# Fitting a nanobody to the strands and loops of a cupin

The nanobody covers a patch of strands on the target, a cupin type-2 domain-containing protein, along with the loops beside them. The strands offer proline, methionine and several polar side chains. An arginine-rich loop near the N terminus and another loop near the C terminus complete the surface.

Target sequence: MDIHVSGSRPTRRAPKENFTGTVLQDPINMAPAPARLNASRVSFEPGARTAWHTHPLGQTLYVISGIGRVQAKGGPIREIRPGDVVWIPPNEKHWHGASPSNSMTHIAMQEALDGVYSTWMEHVTDEEYNGKVG

Starting nanobody: EVQLVESGGGLVQPGGSLRLSCAASGFDDNGVLDIGWVRRAPGKGEELVAYINTFFDYTDYADSVKGRFTISADISKNTAYLQMNSLRVEDTAVYYCAKAKDFGSKRFDHWGQGTLVTVSS

A model of the two together, with the target as the first chain:
Amino acid sequence: MDIHVSGSRPTRRAPKENFTGTVLQDPINMAPAPARLNASRVSFEPGARTAWHTHPLGQTLYVISGIGRVQAKGGPIREIRPGDVVWIPPNEKHWHGASPSNSMTHIAMQEALDGVYSTWMEHVTDEEYNGKVG
Amino acid sequence: EVQLVESGGGLVQPGGSLRLSCAASGFDDNGVLDIGWVRRAPGKGEELVAYINTFFDYTDYADSVKGRFTISADISKNTAYLQMNSLRVEDTAVYYCAKAKDFGSKRFDHWGQGTLVTVSS
């Protein structure tokens, strides 16, 4: 049994290649083989968000604080709040991030399929991000 | 531009040691490394021998090298290391440093030039 003491591992600034705006990531767990779980805590500044992407085995988000946005391709933007759980099915193209005026922090949990957690695609434009909330 | 520069390869006798270095640059990644060492020997294809992700404090090794090889990192130098001890003739290969394609994955999209390790009498 291992305990990772708070502050013993670094905060990472998410790469601009796959994120718009300032996004900070903190480690939760990367499970050793044969397990496939990867989990992190992700904090988005207002307006910050992921690029469009998919997960081969899906993704679970659990919102800790703030006000977030999530959208599946072809659907409306949904607002998400602390305590909300978002399930993104395998291979569903989507994005998530903070609302325009409020930050957001969530836990993200996904499993690898053959070593792949995510497939990253194009950035979410300001026009797409500011679309109609359903 | 992502760049990976390997060094430390050479000729060594069985039972000897070498330390490989991989200097990384061009990442938008403050003080975090997500690096694998992959070797290619004639007739054996590619083998991921060691992997490090400093964000999770996670390392992993191929069964063929467990207990003999140790991967580590110096974040201040943005450099990963592979300490290879108790080398065997079958460890002879070109060793490549590789950057993970997606963070935390063991699939790679940027590769160094490779460094030759030859283990022989």

All structures and binding outcomes here are predictions made by a computer model, and none has been measured. Each mutant is built on and compared with the reference, meaning the best design so far, which at first is the starting nanobody. Substitutions are always in the binder, and numbering runs sequentially along each chain rather than by an antibody scheme.

## CDR2 and its neighbors

Mutant 1 combines D29W, F56Y, Y58I and D102I. Binder F56 lies against target P27, N29, M30 and N38, and binder Y58 against M30 and P32. Binder D29 only grazes target R12, as D102 does S118 and W120. Predicted binding is greatly reduced. Y56 keeps most contacts and hydrogen-bonds to N38, while I58 loses P32 and W29 finds no steady partner. Replacing two aspartates with hydrophobic residues may contribute, but no single cause is isolated.

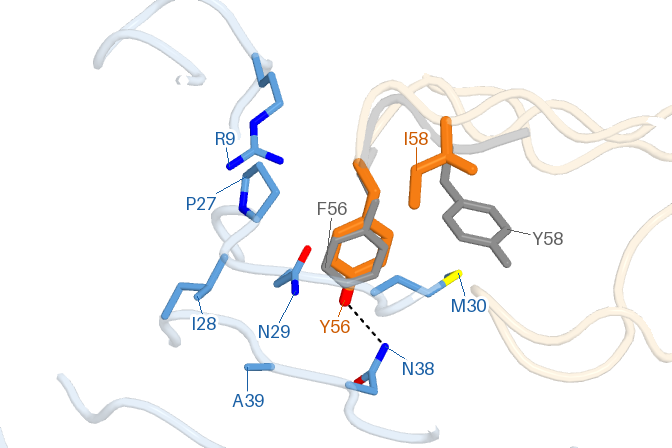
F56Y and Y58I near target P27, M30 and N38, with old side chains gray, new ones orange and target residues blue. Each close-up shows one of several predicted models, with close polar atoms joined by dashes; the text follows the consensus of the predictions, so the two can differ.

Mutant 2 carries V32D, F55T, D57T and F103Y. Binder V32, F55 and F103 all touch target R12, with F55 also covering Q25, D26 and P27, while binder D57 meets target R9. The calculation strongly disfavors this set. The model cannot place the binder reliably, so lost nonpolar packing around R12 is only a possible explanation.

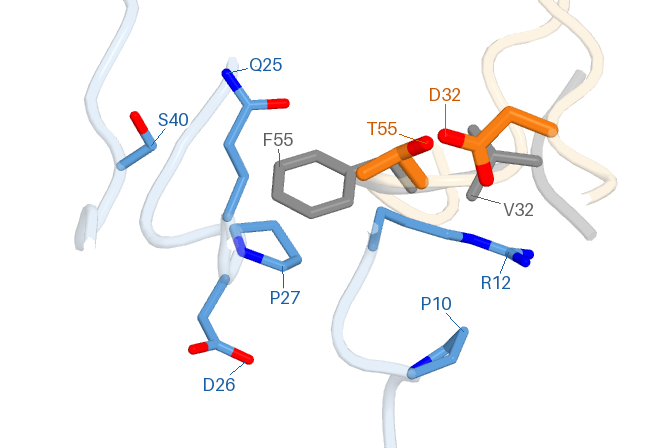
F55T and V32D with target R12, Q25, D26 and P27.

Mutant 3 pairs F55H, at that same ring, with S105Q, where the CDR3 serine skims target G115 and Y117. Predicted binding is essentially unchanged, and the reference stays. H55 retains the ring's contacts and hydrogen-bonds to the target backbone at P10, while Q105 does so at Y117 and S118. Contacts lost elsewhere, with target N38 and G115, may offset these gains.

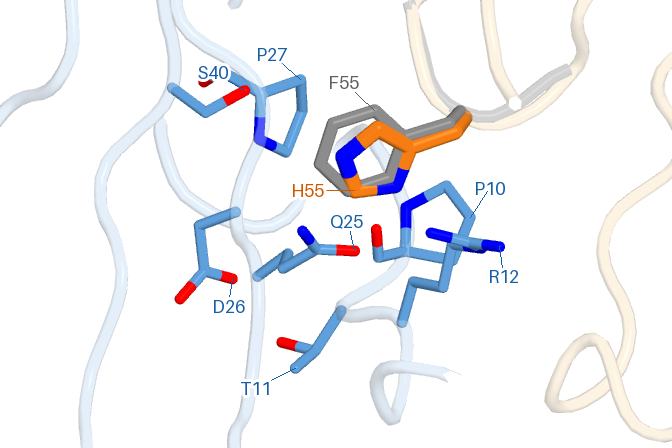
F55H beside target P10, R12, Q25 and P27.

Mutant 4 uses F56S to remove the ring lying over target P27 and M30, and S105I to replace the lightly engaged serine. By the model, it is much less likely to bind. No dependable structure emerges. Serine is probably too small to cover the strand surface, though the isoleucine could also be responsible.

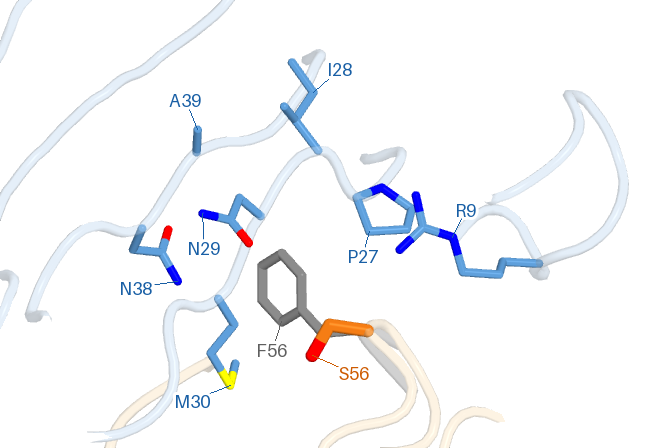
F56S with target P27, N29, M30 and N38.

## CDR3 and the target's loops

Mutant 5 is G104R, at a glycine that brushes target M30, N38 and Y117. It is predicted to bind worse. The arginine reaches target P32 and hydrogen-bonds to the backbone of A31 and A35, while binder R107 loses target G115. Accommodating a long side chain may shift the binder at a cost the new bonds do not repay.

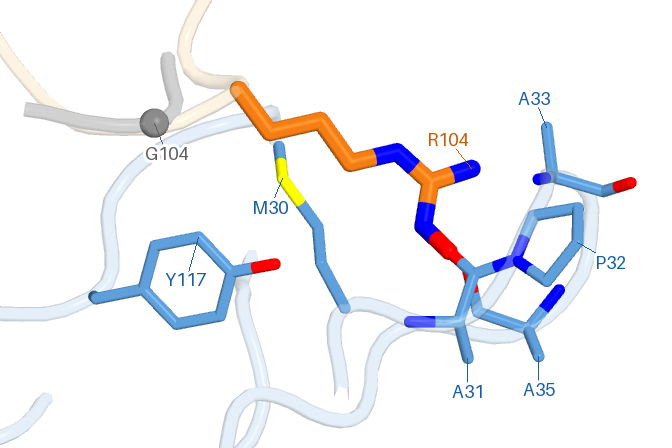
G104R near target A31, P32 and A35, with the old binder overlaid on the new pose.

Mutant 6, R107E, reverses the charge of a residue resting on target G115 and V116. The substitution is predicted to be tolerated, without a gain, and is not kept. E107 still touches V116, and binder D102 gains a hydrogen bond to target S118. A positive charge seems unnecessary here.

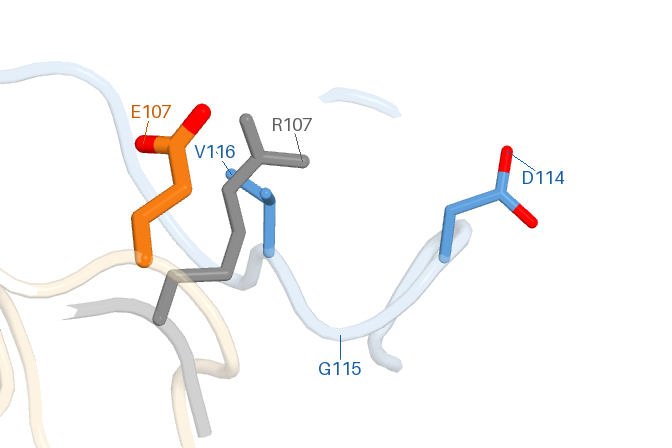
R107E beside target D114, G115 and V116.

## The strand surface and its borders

Mutant 7 changes both adjacent CDR2 rings, which share target P27, through F55W and F56Q. The pair is predicted to be highly damaging. Yet W55 spreads onto target P10 and S40 and hydrogen-bonds to the target backbone, and Q56 bonds to the backbone of A39. The contacts do not readily explain the result, although burying a polar amide in place of a ring could be costly.

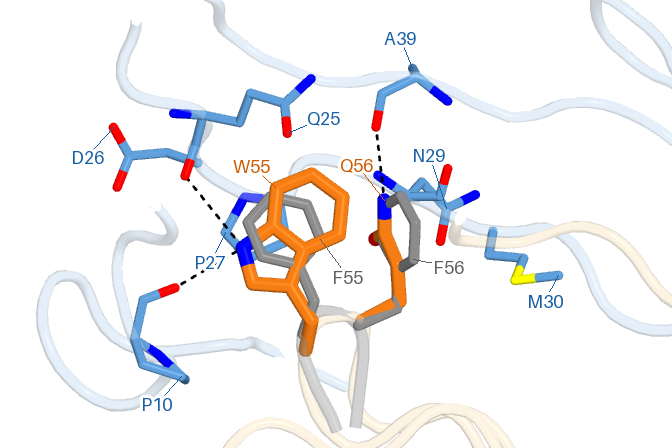
F55W and F56Q among target P10, Q25, P27, M30 and A39.

Mutant 8, Y58K, replaces the tyrosine on target M30 and P32. The calculation finds little difference, so tyrosine stays. Lysine holds M30 but not P32, and binder S105 settles against target Y117. Lysine's hydrocarbon stem may stand in for part of the ring.

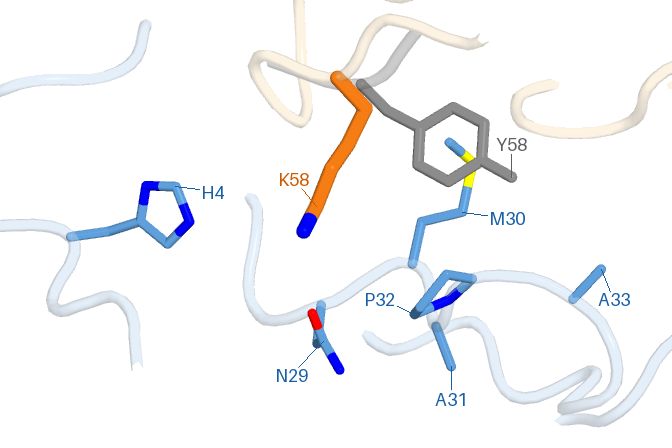
Y58K near target M30 and P32.

Mutant 9 combines F55D, at the ring spanning target R12 and Q25 to P27, with G104R, at the glycine near target M30. Predicted binding is sharply reduced, and the binder's placement is uncertain. G104R is already unfavorable alone. Aspartate plausibly adds to the damage by removing packing and bringing negative charge near target D26.

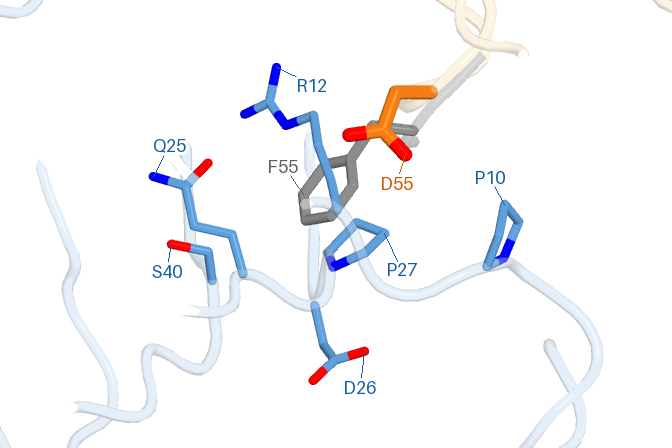
F55D with target R12, D26 and P27.

Mutant 10 exchanges the same ring for methionine, F55M. Predicted binding is improved, and this becomes the reference. M55 keeps target R12, Q25 and P27 but leaves D26. A flexible nonpolar chain may fit more comfortably here, though the contacts alone show no clear gain.

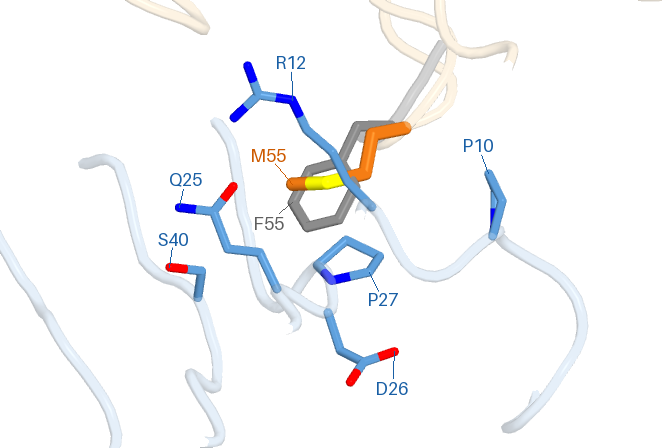
F55M against target R12, Q25 and P27.

Mutant 11 carries Y51L and R107Y. Binder Y51 touches target M30, while R107 lies along target G115 and V116 and now hydrogen-bonds to the backbone of D114. The calculation disfavors the pair. Neither new residue holds a steady contact, and binder K99 ends up near target R12. Both lost contacts and repulsion between positive charges could contribute.

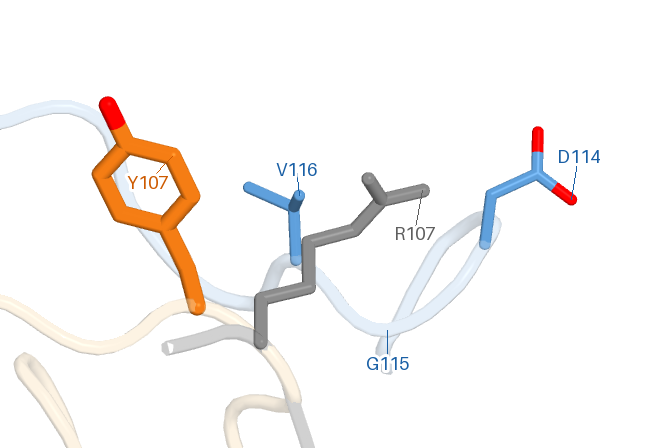
R107Y with target D114, G115 and V116.

## CDR1, CDR2 and the arginine-rich loop

Mutant 12 makes F56Y alone, adding a hydroxyl to the ring on target P27, N29, M30 and N38. Predicted binding is about the same, and the reference is retained. Tyrosine preserves the packing and hydrogen-bonds to N38 and the backbone of A39, while binder N30 bonds to the backbone of target T11. The new bonds may only repay the cost of taking polar groups out of water.

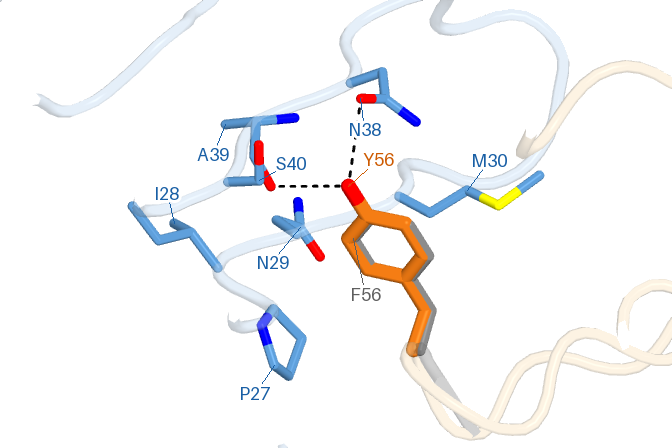
F56Y near target P27, M30, N38 and A39.

Mutant 13 repeats F56Y together with N30G, at a CDR1 asparagine that touches target R13 and hydrogen-bonds to its backbone. It is predicted to bind better, and both substitutions carry forward. G30 makes a backbone-to-backbone bond with R13, and Y56 again bonds to N38 and A39. Binder D28 gains a salt bridge to R13, and binder N53 meets target M30. Since F56Y alone is neutral, the gain points to glycine, perhaps in concert with tyrosine. Its flexibility may help CDR1 fit the target loop.

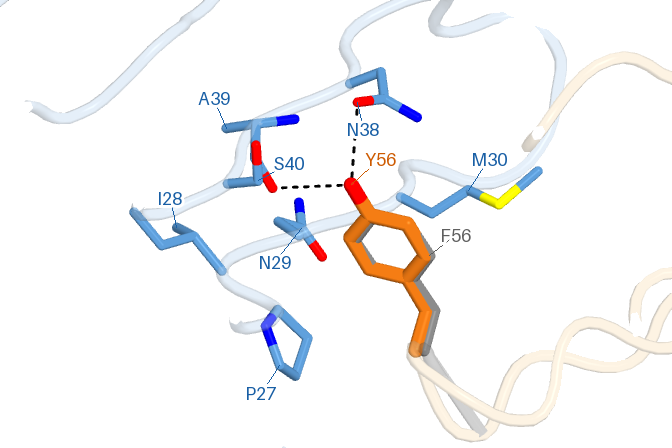
F56Y with target N29, M30, N38 and A39.

Mutant 14 brings M55F, Y58H, K101N and K106I. Binder M55 sits on target R12, Q25 and P27, and Y58 on M30 and P32. In CDR3, K101 has no lasting contact and K106 just reaches target G115. The calculation favors the set, which becomes the reference.

The restored F55 adds target D26 and S40, H58 hydrogen-bonds to the M30 backbone, and I106 rests against G115 with a bond between their backbones. Binder D102 gains bonds to target S118 and W120. In exchange, binder Y51 leaves M30, and hydrogen bonds to target N38 and D114 disappear. Better seating of CDR3 is a plausible reason, but no substitution can take individual credit.

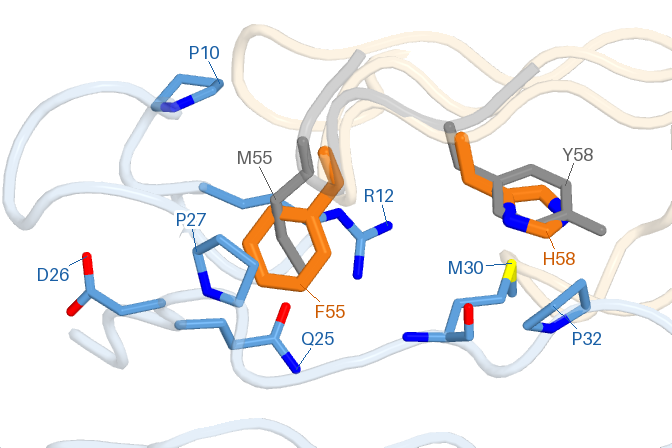
M55F and Y58H with target R12, P27, M30 and P32.

Mutant 15, V32W, enlarges the CDR1 valine nestled against target P10 and R12. This is predicted to be severely damaging. Tryptophan touches the same residues, but binder G30 loses its bond to target R13, and binder F55 and D57 lose S40 and R9, respectively. The bulky ring probably wedges the surfaces apart.

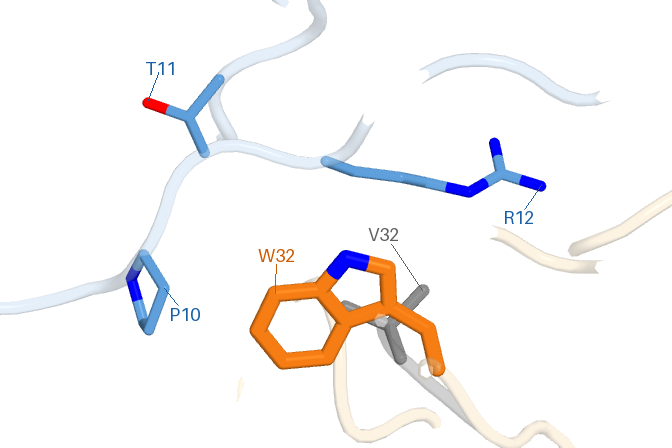
V32W beside target P10, T11 and R12.

## The CDR2 tip around target P27

Mutant 16 pairs Y56L with R107K. Binder Y56 covers target P27, N29, M30, N38 and A39, and R107 touches target V116. The model makes this mutant far less likely to bind. K107 keeps V116, but L56 retains only P27 and M30 and loses its backbone bond to target R9, while CDR1 contacts rearrange. That suggests leucine is the larger problem, though it is not tested alone.

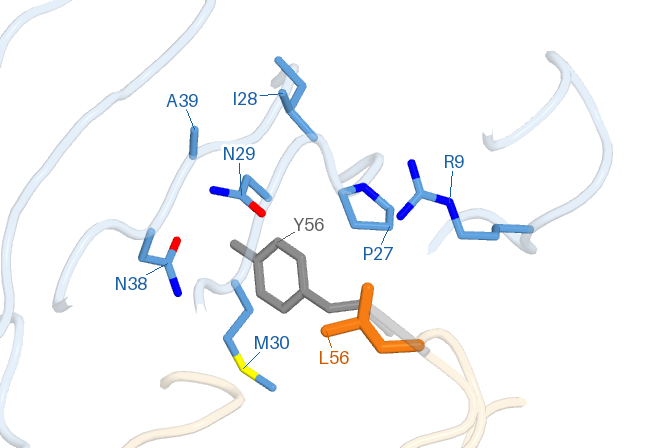
Y56L with target R9, P27, M30 and A39.

Mutant 17 replaces the same tyrosine, which also hydrogen-bonds to the target A39 backbone, through Y56M. Predicted binding is reduced. Methionine maintains the contacts with target R9, P27, N29 and M30 but gives up N38 and A39. The site seems to prefer the breadth of a ring to a nonpolar chain.

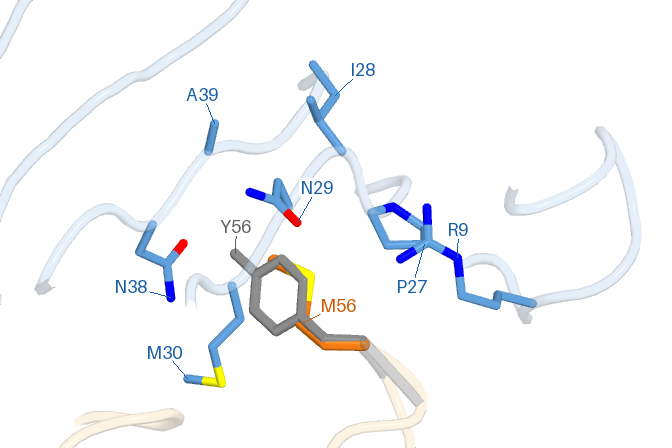
Y56M near target P27, M30, N38 and A39.

Mutant 18, F55V, changes the ring touching target R12, Q25, D26, P27 and S40. It is predicted to bind much worse. Valine contacts only R9 and P27, the binder's backbone loses hydrogen bonds to target R9, R12 and R13, and binder K99 approaches the like-charged R12. A short, branched side chain apparently cannot fill the site and keep the neighboring loops in place.

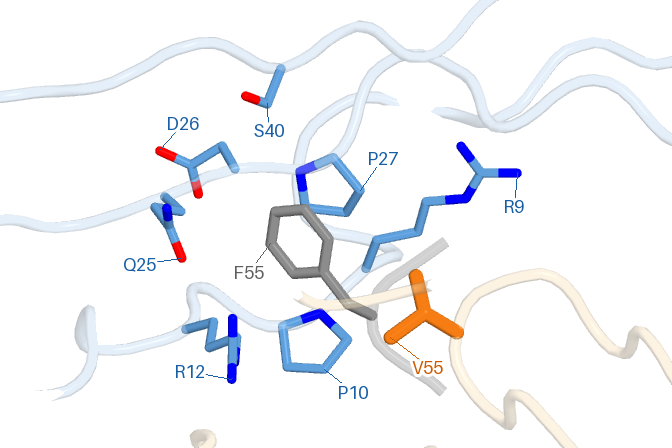
F55V with target R9, R12, Q25 and P27.

## The interface as a whole

The best design is mutant 14, which is predicted to bind far better than the start. It carries N30G, F56Y, Y58H, K101N and K106I, with position 55 back at phenylalanine, and its interface is modelled with confidence.

Final nanobody: EVQLVESGGGLVQPGGSLRLSCAASGFDDGGVLDIGWVRRAPGKGEELVAYINTFYDHTDYADSVKGRFTISADISKNTAYLQMNSLRVEDTAVYYCAKANDFGSIRFDHWGQGTLVTVSS

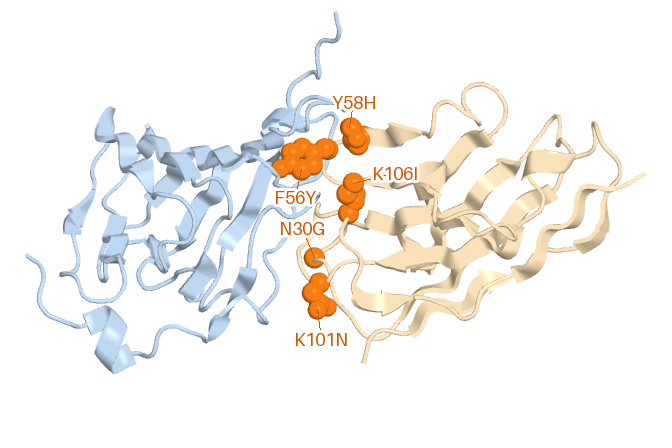
The final complex, with the target pale blue, the binder pale orange and side chains that differ from the start as orange spheres.

The predictions favor a binder anchored by positions 55 and 56 around target P27. Position 55 suits phenylalanine or methionine, and histidine is tolerated in the one combination tried. Position 56 suits phenylalanine or tyrosine, whose rings extend to target N38.

Around this core, the favored CDR1 has glycine at 30, bonding to the target R13 backbone, and a compact valine at 32. The favored CDR3 keeps glycine at 104 and follows the target loop from G115 to W120 through hydrogen bonds from D102, S105 and I106, whose separate contributions are untested. Binder positions 58 and 107 are more permissive, accepting lysine and glutamate, respectively.

The calculations argue against a short side chain at binder position 55, removal of the ring at 56, and bulk at 32 or 104. They also caution against choosing a substitution just for its extra hydrogen bonds, which can come with unchanged or reduced predicted binding.